# An antibody Fv against the exosome component CSL4

The target is exosome complex component CSL4 homolog (exos-1) from Caenorhabditis elegans.

Target sequence: MLAETLVAPGDKVLDAIGEYRMGKGLYEANRRIFASVAGFVNVYGFRDKSDNLVQVIEVRRSEDQLDNELLPFHGAIVTAKVMAVGLRFAKCDIISIGDKVYKKRFSALLPKKKLRPLEPELSEPFKNFVRPNDYILAKVCEDAEIKDKFVLSIAEDELGVVLCRGRFGEPMQKVDWNTVVSTRTGKTEPRKMAKVPQKCTLPTQSVA

Starting Fv, numbered sequentially along each chain: VH: EVQLVQSGAEVKKPGESLKISCKASGYSFTSYWIGWVRQMPGKGLEWMGIIYPGDSDTNYAGKFKDQVTISADKSISTAYLQWSSLKASDTAMYYCARFYDNYYSYFDYWGQGTLVTVSS VL: DIQMTQSPSSLSASVGDRVTITCRASQDISSYLNWYQQKPGKAPKLLIYDASDLETGVPSRFSGSGSGTDFTFTISSLQPEDIATYYCQQSYETPYTFGQGTKVEIK

Predicted complex (target, then binder):
Amino acid sequence: MLAETLVAPGDKVLDAIGEYRMGKGLYEANRRIFASVAGFVNVYGFRDKSDNLVQVIEVRRSEDQLDNELLPFHGAIVTAKVMAVGLRFAKCDIISIGDKVYKKRFSALLPKKKLRPLEPELSEPFKNFVRPNDYILAKVCEDAEIKDKFVLSIAEDELGVVLCRGRFGEPMQKVDWNTVVSTRTGKTEPRKMAKVPQKCTLPTQSVA
Amino acid sequence: EVQLVQSGAEVKKPGESLKISCKASGYSFTSYWIGWVRQMPGKGLEWMGIIYPGDSDTNYAGKFKDQVTISADKSISTAYLQWSSLKASDTAMYYCARFYDNYYSYFDYWGQGTLVTVSS
Amino acid sequence: DIQMTQSPSSLSASVGDRVTITCRASQDISSYLNWYQQKPGKAPKLLIYDASDLETGVPSRFSGSGSGTDFTFTISSLQPEDIATYYCQQSYETPYTFGQGTKVEIK
């Protein structure tokens, strides 16, 4: 399942509308597409009467929150905020599932062994993958050990950091799958980035 | 049921070596960090370092790096703190403690402490 | 290294008094702060983790609050058995430094 990207009002979503139909929560300026509300980018498709694939891009507002009765479940793709990075685990809060933003945050754990398909080397610091205040796209995993928290994985290529800031609070831009660059200093930092399919537009949410 | 039992008090002279122990029981020794905390006479607590006995991964506070060695023997569920050459300034109480490191990070079970006295 | 500064360094209060201890971090540590109690001649004991969560078996008169750089530990009604030195500890990044301690005594 493709990742949803968290955006704020005024964030650029696309360099050009391209083949998409523009949905809610967006506006066009200078032929570029921007978010008009805070929320998550959502892309969905259907076939029209002539069997052509039509793809719609939209931003869903955070006001469309779920009640706490719908818990994150095994296999779900969620957006989480990294709260802290420990020695072998990161503390995360789950903020949404699919296209729905939770009204309540759920505590979750991102183990070091769930950062890549093969467990990272012991010498590789956790901070090379995620940092506090990063937003990640993650999969909820089965966990027999933790009773009051969910376990997350970003091991799959489609999963990982989707939004991050540098040490001065500045936006960071994706360079490649393992590197971001500061918009302020030009210096790079390692991250495990969510894979961005090659398409003409979003740094973090390109249509395949 | 979790217990950490430390070796007894030591009286040593400067220049001597020392290895104090912390025997763990009541849990899976290789699945939790063990840390060492120094408390000099009349002073507060100082985080020295931790070891993950499962793979011997260690992390030291900078002031203790290269001053002490933290090790573990998982066959007997025992962690160690070791000096190759003691100084008078090493006189202190030394605690081992289990370090819980998942979503939260804290020392949840402590040993009784080992008093080390180094004097000429 | 993150420096943790406790205030006051010592205090004296009567049984039943409300006692407040503060802890300040040299940088933002979110909620990653623990409080320990060390009674005279004993090993430390965890009371509070994650700034405000009580460890199992800790009496409800103990509480913690705060986030970022400023944290508060409170004993709502001081008891004779609460004579101890109290330490904060950040658990944000290694080395997981302690505050210098606050000695609490009964008048």

All structures and binding changes described here are computed predictions rather than measurements.

## CDR-H2, CDR-L1 and CDR-L2

For the VH Asp55Ile variant, we would expect binding as poor as that of the starting Fv. The edit trades a CDR-H2 carboxylate for a branched hydrocarbon, but neither form can be placed reliably on the target, so there are no contacts to compare. The starting Fv remains the parent sequence, the one on which new edits are made.

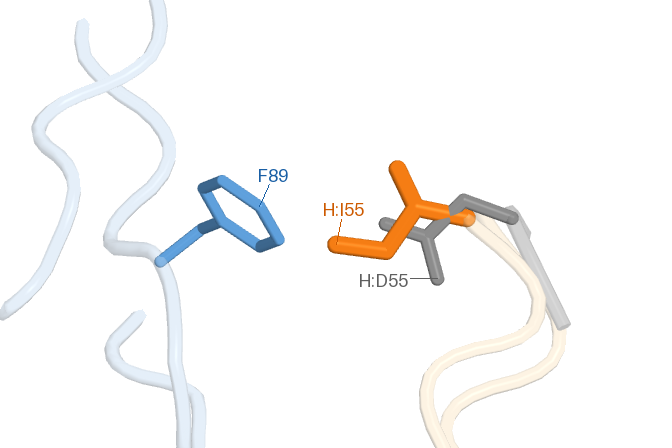
VH Asp55Ile near target Phe89, with the old binder laid onto the new pose; close-ups show the old side chain in gray, the new in orange and target residues in blue. Dashes in these pictures mark polar contacts in a single prediction; the text counts only contacts that most of the models share.

The affinity prediction for VL Tyr32Trp shows no departure from the parent sequence. A larger aromatic ring in CDR-L1 leaves the binding mode just as uncertain, and the tyrosine stays.

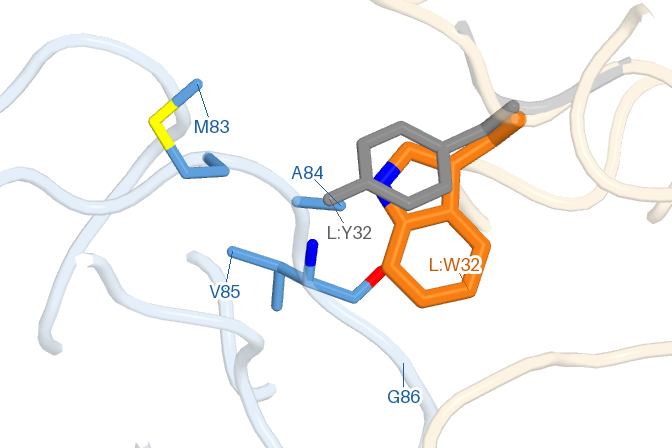
VL Tyr32Trp beside target Met83, Ala84, Val85 and Gly86, with the old binder overlaid on the new pose.

The VL Asp53Asn edit is predicted to boost affinity for the target. The Fv now takes up a definite position, although this CDR-L2 asparagine makes no lasting contact with the target. An amide replaces an acid of similar size, so losing the charge may be what helps, but the contacts do not show how. The edit enters the parent sequence.

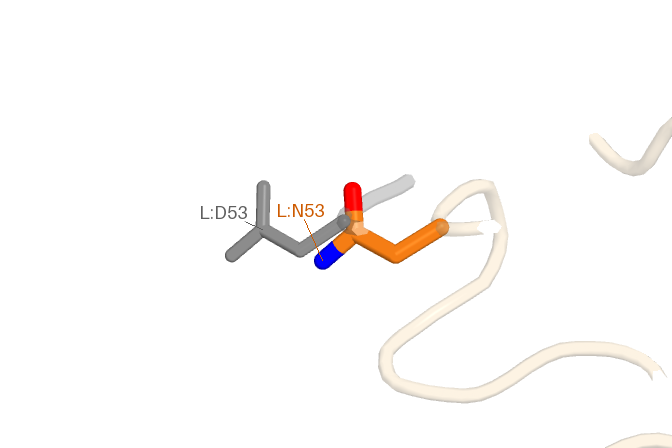
VL Asp53Asn, with no target residue near enough to draw.

## The heavy-chain loops and CDR-L3

What VH Trp33His/VL Tyr92Glu does, in the prediction, is reduce binding. In the parent sequence, VH Trp33 of CDR-H1 lies against target Leu87 and Arg88, while VL Tyr92 of CDR-L3 rests on target Pro132. Broad aromatic faces suit such partners, and a smaller imidazole and a charged glutamate probably cover them less well. The variant has no dependable placement, and the loss cannot be assigned to either edit alone. Both are dropped.

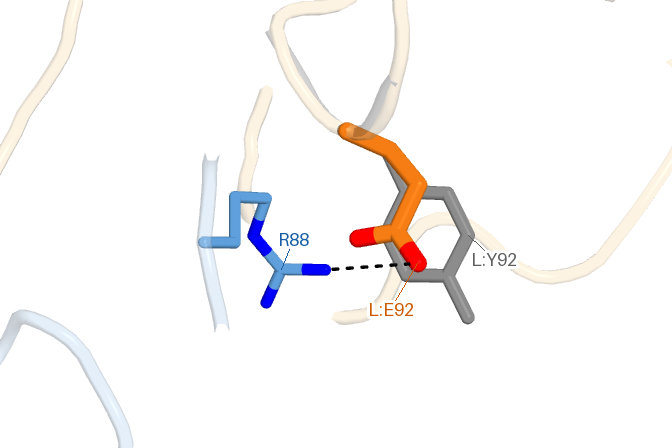
VL Tyr92Glu and target Arg88, with the old binder superimposed on the new pose.

For VH Asp57Trp/VH Asn102Gln/VL Tyr92Ile, we would expect binding roughly on par with that of the parent sequence. Before the edits, VH Asp57 of CDR-H2 forms a salt bridge with target Arg88 and touches Leu122. VH Asn102 of CDR-H3 grazes target Phe89, Lys91 and Leu109, and VL Tyr92 meets target Pro132. Afterward the binding mode is uncertain, so the tie is weak evidence that these contacts are dispensable. None of the edits is kept.

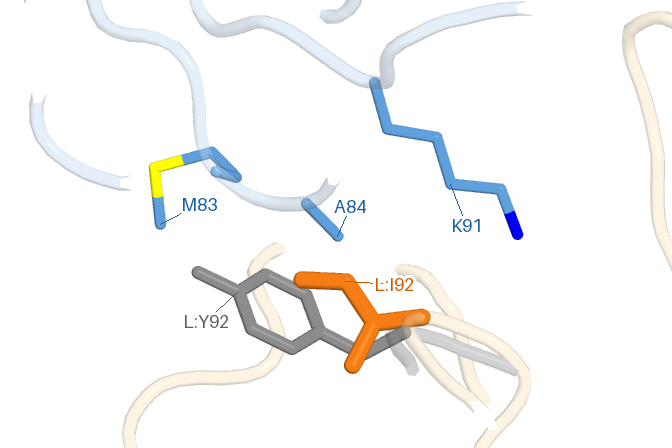
VL Tyr92Ile with target Met83, Ala84 and Lys91, the old binder laid onto the new pose.

## CDR-L2 and the surroundings of target Lys91

The affinity prediction for VL Asp50Ala/Asn53Tyr/Thr56Ser is a large improvement over the parent sequence. None of these CDR-L2 positions holds a steady contact before or after. The visible change is in CDR-H3, where VH Asp101 gives up a hydrogen bond to the backbone of target Leu87 and comes to lie against target Phe89.

The benefit therefore appears indirect. Removing another acid from this part of CDR-L2 may help the neighboring loops settle, but the three contributions cannot be separated. All three edits are carried forward.

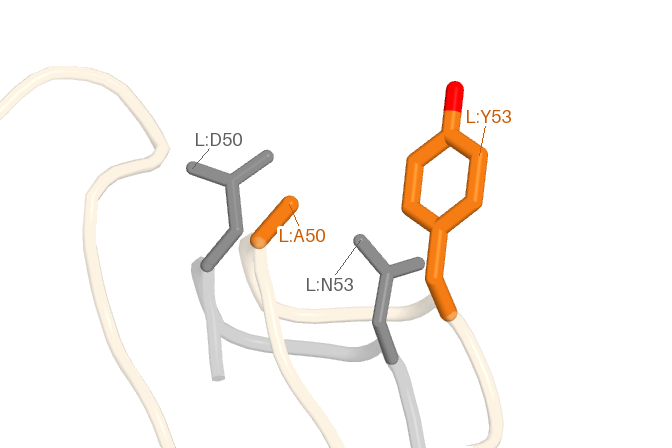
VL Asp50Ala and Asn53Tyr, with no target residue within drawing range.

The VH Asp101Glu/VL Glu55Gln pair is predicted to leave affinity about unchanged. VH Asp101 touches target Phe89 and forms a salt bridge with Lys91. Glutamate, one methylene longer, instead hydrogen-bonds to the backbone of target Leu87 and Arg88 and lies along both residues and Phe89. The new bonds plausibly just offset the lost ion pair. VL position 55, in CDR-L2, has no persistent contact in either form, and the parent sequence stands.

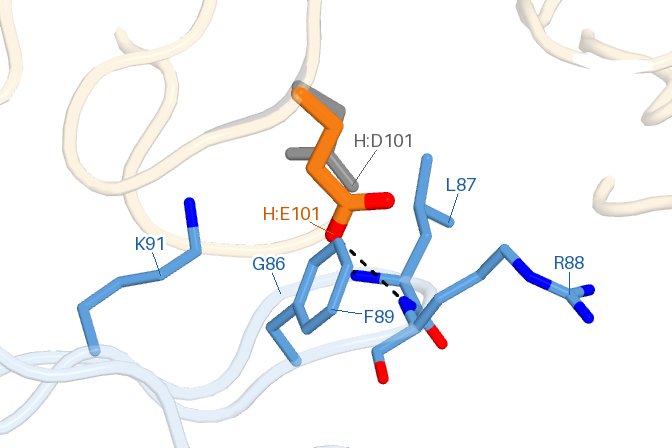
VH Asp101Glu beside target Gly86, Leu87, Arg88, Phe89 and Lys91.

What VL Ser91Glu does, essentially, is leave modelled binding as it was. The CDR-L3 serine only brushes target Lys91, whereas glutamate forms a salt bridge with it. VH Tyr103 gains a backbone hydrogen bond to that lysine and contact with target Leu109, and VH Asp55 reaches target Leu122. However, VH Asp101 loses its own salt bridge to the lysine. One acidic partner has replaced another, which may explain the even result. The edit is not adopted.

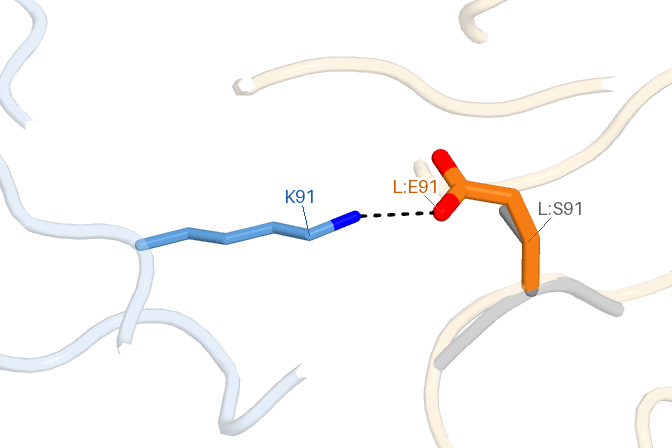
VL Ser91Glu and target Lys91.

With VL Tyr53Trp/Ser56Glu, we would expect binding much like that of the parent sequence. Neither CDR-L2 position engages the target steadily, before or after. A larger ring and a new charge are tolerated together, which suggests that any preference against acids does not extend across the whole loop. The parent sequence is retained.

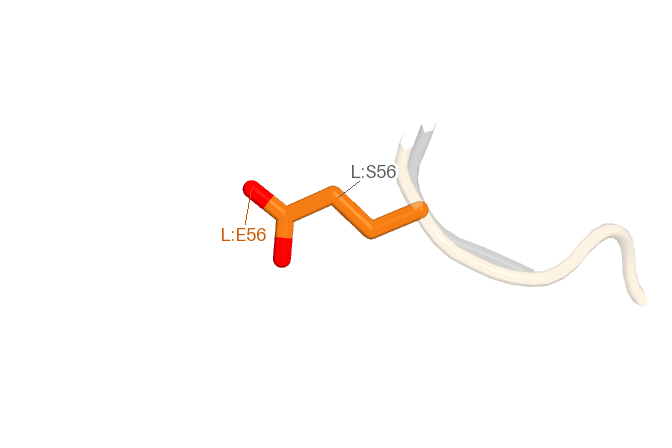
VL Ser56Glu, with no target residue close enough to appear.

## CDR-L1 and the target strand at Met83

For VL Tyr32Ile, predicted affinity declines steeply from that of the parent sequence. The tyrosine spans target Met83, Ala84 and Lys91, while isoleucine reaches only Ala84. Its neighbors shift too: VL Tyr92 leaves target Ala84, and VH Asp101 leaves target Phe89. New hydrogen bonds, between VH Asp101 and the target Leu87 backbone and between the VH Tyr103 backbone and target Lys91, do not compensate. A short, branched side chain apparently cannot cover this surface as a flat ring does, and the tyrosine is kept.

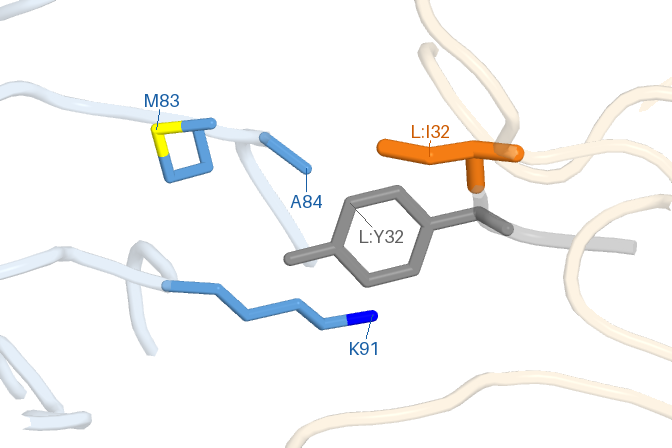
VL Tyr32Ile with target Met83, Ala84 and Lys91.

## CDR-H3 and the target loop at Leu87

On its own, VH Asp101Glu is predicted to preserve affinity without raising it. The salt bridge to target Lys91 again disappears. In exchange, the glutamate lies against target Leu87, Arg88 and Phe89 and hydrogen-bonds to their backbone, while VH Asp57 gains contact with target Leu122. This supports the idea of an even trade, and the parent sequence keeps its aspartate.

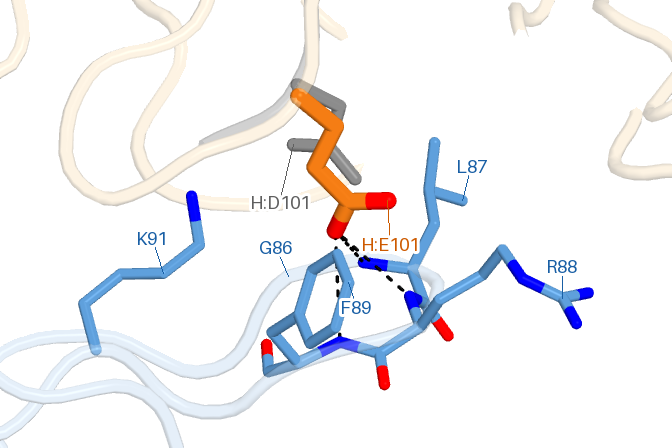
VH Asp101Glu with target residues Gly86 through Phe89 and Lys91.

What VH Asp101Glu/VL Ser56Glu/VL Ser91Glu does is boost predicted binding. VH Glu101 bonds to the backbone of target Leu87 and Arg88 and rests against them and Phe89, while VL Glu91 takes over the salt bridge to target Lys91. A backbone hydrogen bond to that lysine passes from VH Asn102 to VH Tyr103. VL Glu56 finds no steady partner.

Neither VH Asp101Glu nor VL Ser91Glu helps alone. A reasonable inference is that together they divide the work, one acid holding the loop and the other the lysine, although a contribution from VL Ser56Glu cannot be excluded. All three join the parent sequence.

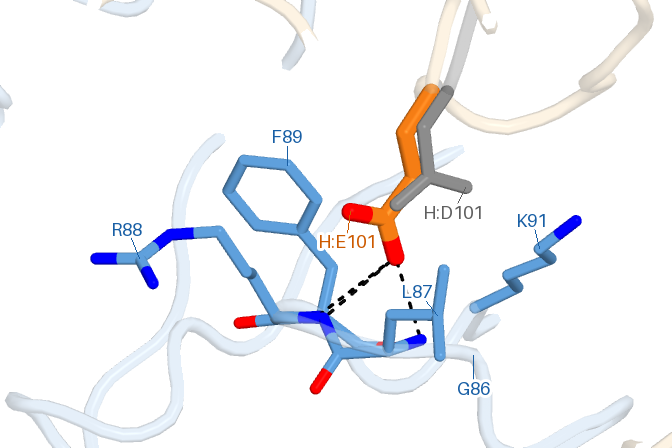
VH Asp101Glu in the triple variant, beside target Gly86 through Phe89 and Lys91.

For VH Tyr100Arg/Glu101Ile, we would expect binding far weaker than that of the parent sequence. VH Tyr100 only skims target Asp148, but VH Glu101 makes backbone hydrogen bonds to the target loop that an isoleucine side chain cannot reproduce. The arginine also adds positive charge to a loop facing target Arg88 and Lys91. Either change could explain why the variant has no reliable binding mode, and both are discarded.

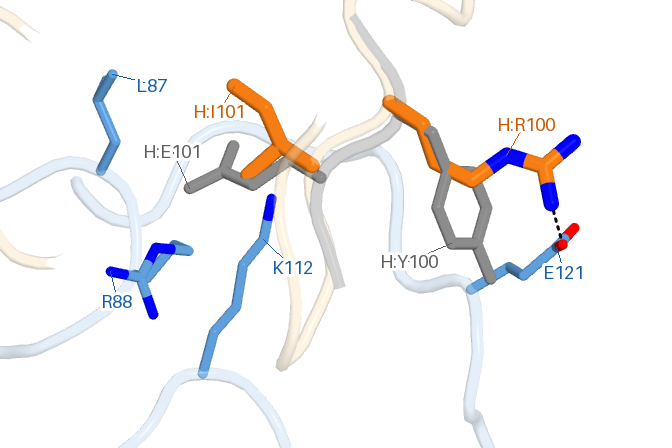
VH Tyr100Arg/Glu101Ile with target Leu87, Arg88, Lys112 and Glu121, the old binder overlaid on the new pose.

The affinity prediction for VH Phe99Leu is a large decline from the parent sequence. The phenylalanine presses against target Leu87, and with leucine in its place the Fv can no longer be positioned with confidence. Both side chains are hydrophobic, so the size and shape of the ring probably matter. VH Phe99 stays.

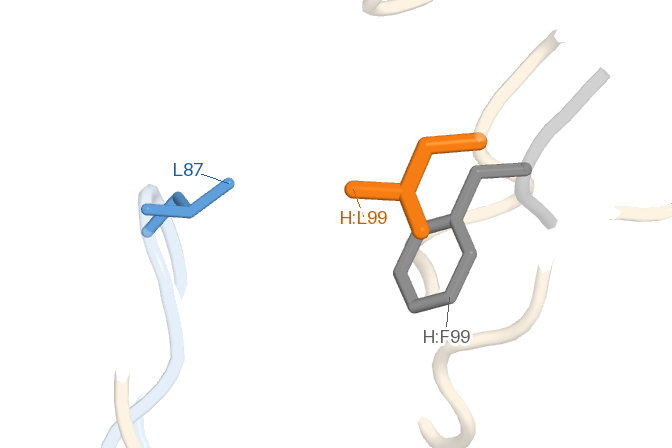
VH Phe99Leu and target Leu87.

## The interface as a whole

The best design carries VH Asp101Glu and VL Asp50Ala/Asp53Tyr/Thr56Glu/Ser91Glu. Its interface is modelled with confidence, and it is predicted to bind far better than the starting Fv.

Final Fv: VH: EVQLVQSGAEVKKPGESLKISCKASGYSFTSYWIGWVRQMPGKGLEWMGIIYPGDSDTNYAGKFKDQVTISADKSISTAYLQWSSLKASDTAMYYCARFYENYYSYFDYWGQGTLVTVSS VL: DIQMTQSPSSLSASVGDRVTITCRASQDISSYLNWYQQKPGKAPKLLIYAASYLEEGVPSRFSGSGSGTDFTFTISSLQPEDIATYYCQQEYETPYTFGQGTKVEIK

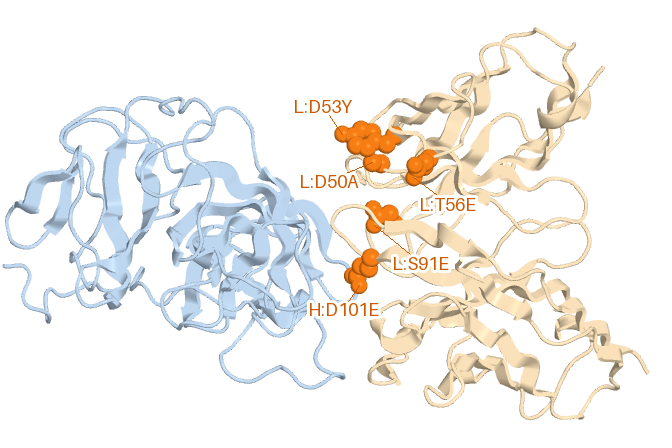
The final complex, with the target in pale blue, the binder in pale orange and side chains that differ from the start as orange spheres.

The predictions favor a largely aromatic enclosure for target Leu87, built from VH Trp33, Ile50, Asn59 and Phe99 with VL Tyr96. The adjacent target Arg88 lies against VH Trp33 and Tyr52 and pairs with the acid VH Asp55. Tyrosines cover the neighboring surface, VL Tyr32 over target Met83, Ala84 and Lys91, and VL Tyr92 over target Ala84 and Pro132.

They also favor two glutamates with separate roles: VH Glu101 for the backbone of the target loop, and VL Glu91 for target Lys91, supported by hydrogen bonds from VH Tyr103 and Ser105. Uncharged residues at VL positions 50 and 53 accompany predicted gains despite making no steady contact.

The clearest changes to avoid are aliphatic replacements for the rings of VH Phe99 and VL Tyr32. The predictions also disfavor VH Tyr100Arg/Glu101Ile and VH Trp33His/VL Tyr92Glu, though that evidence applies only to the pairs.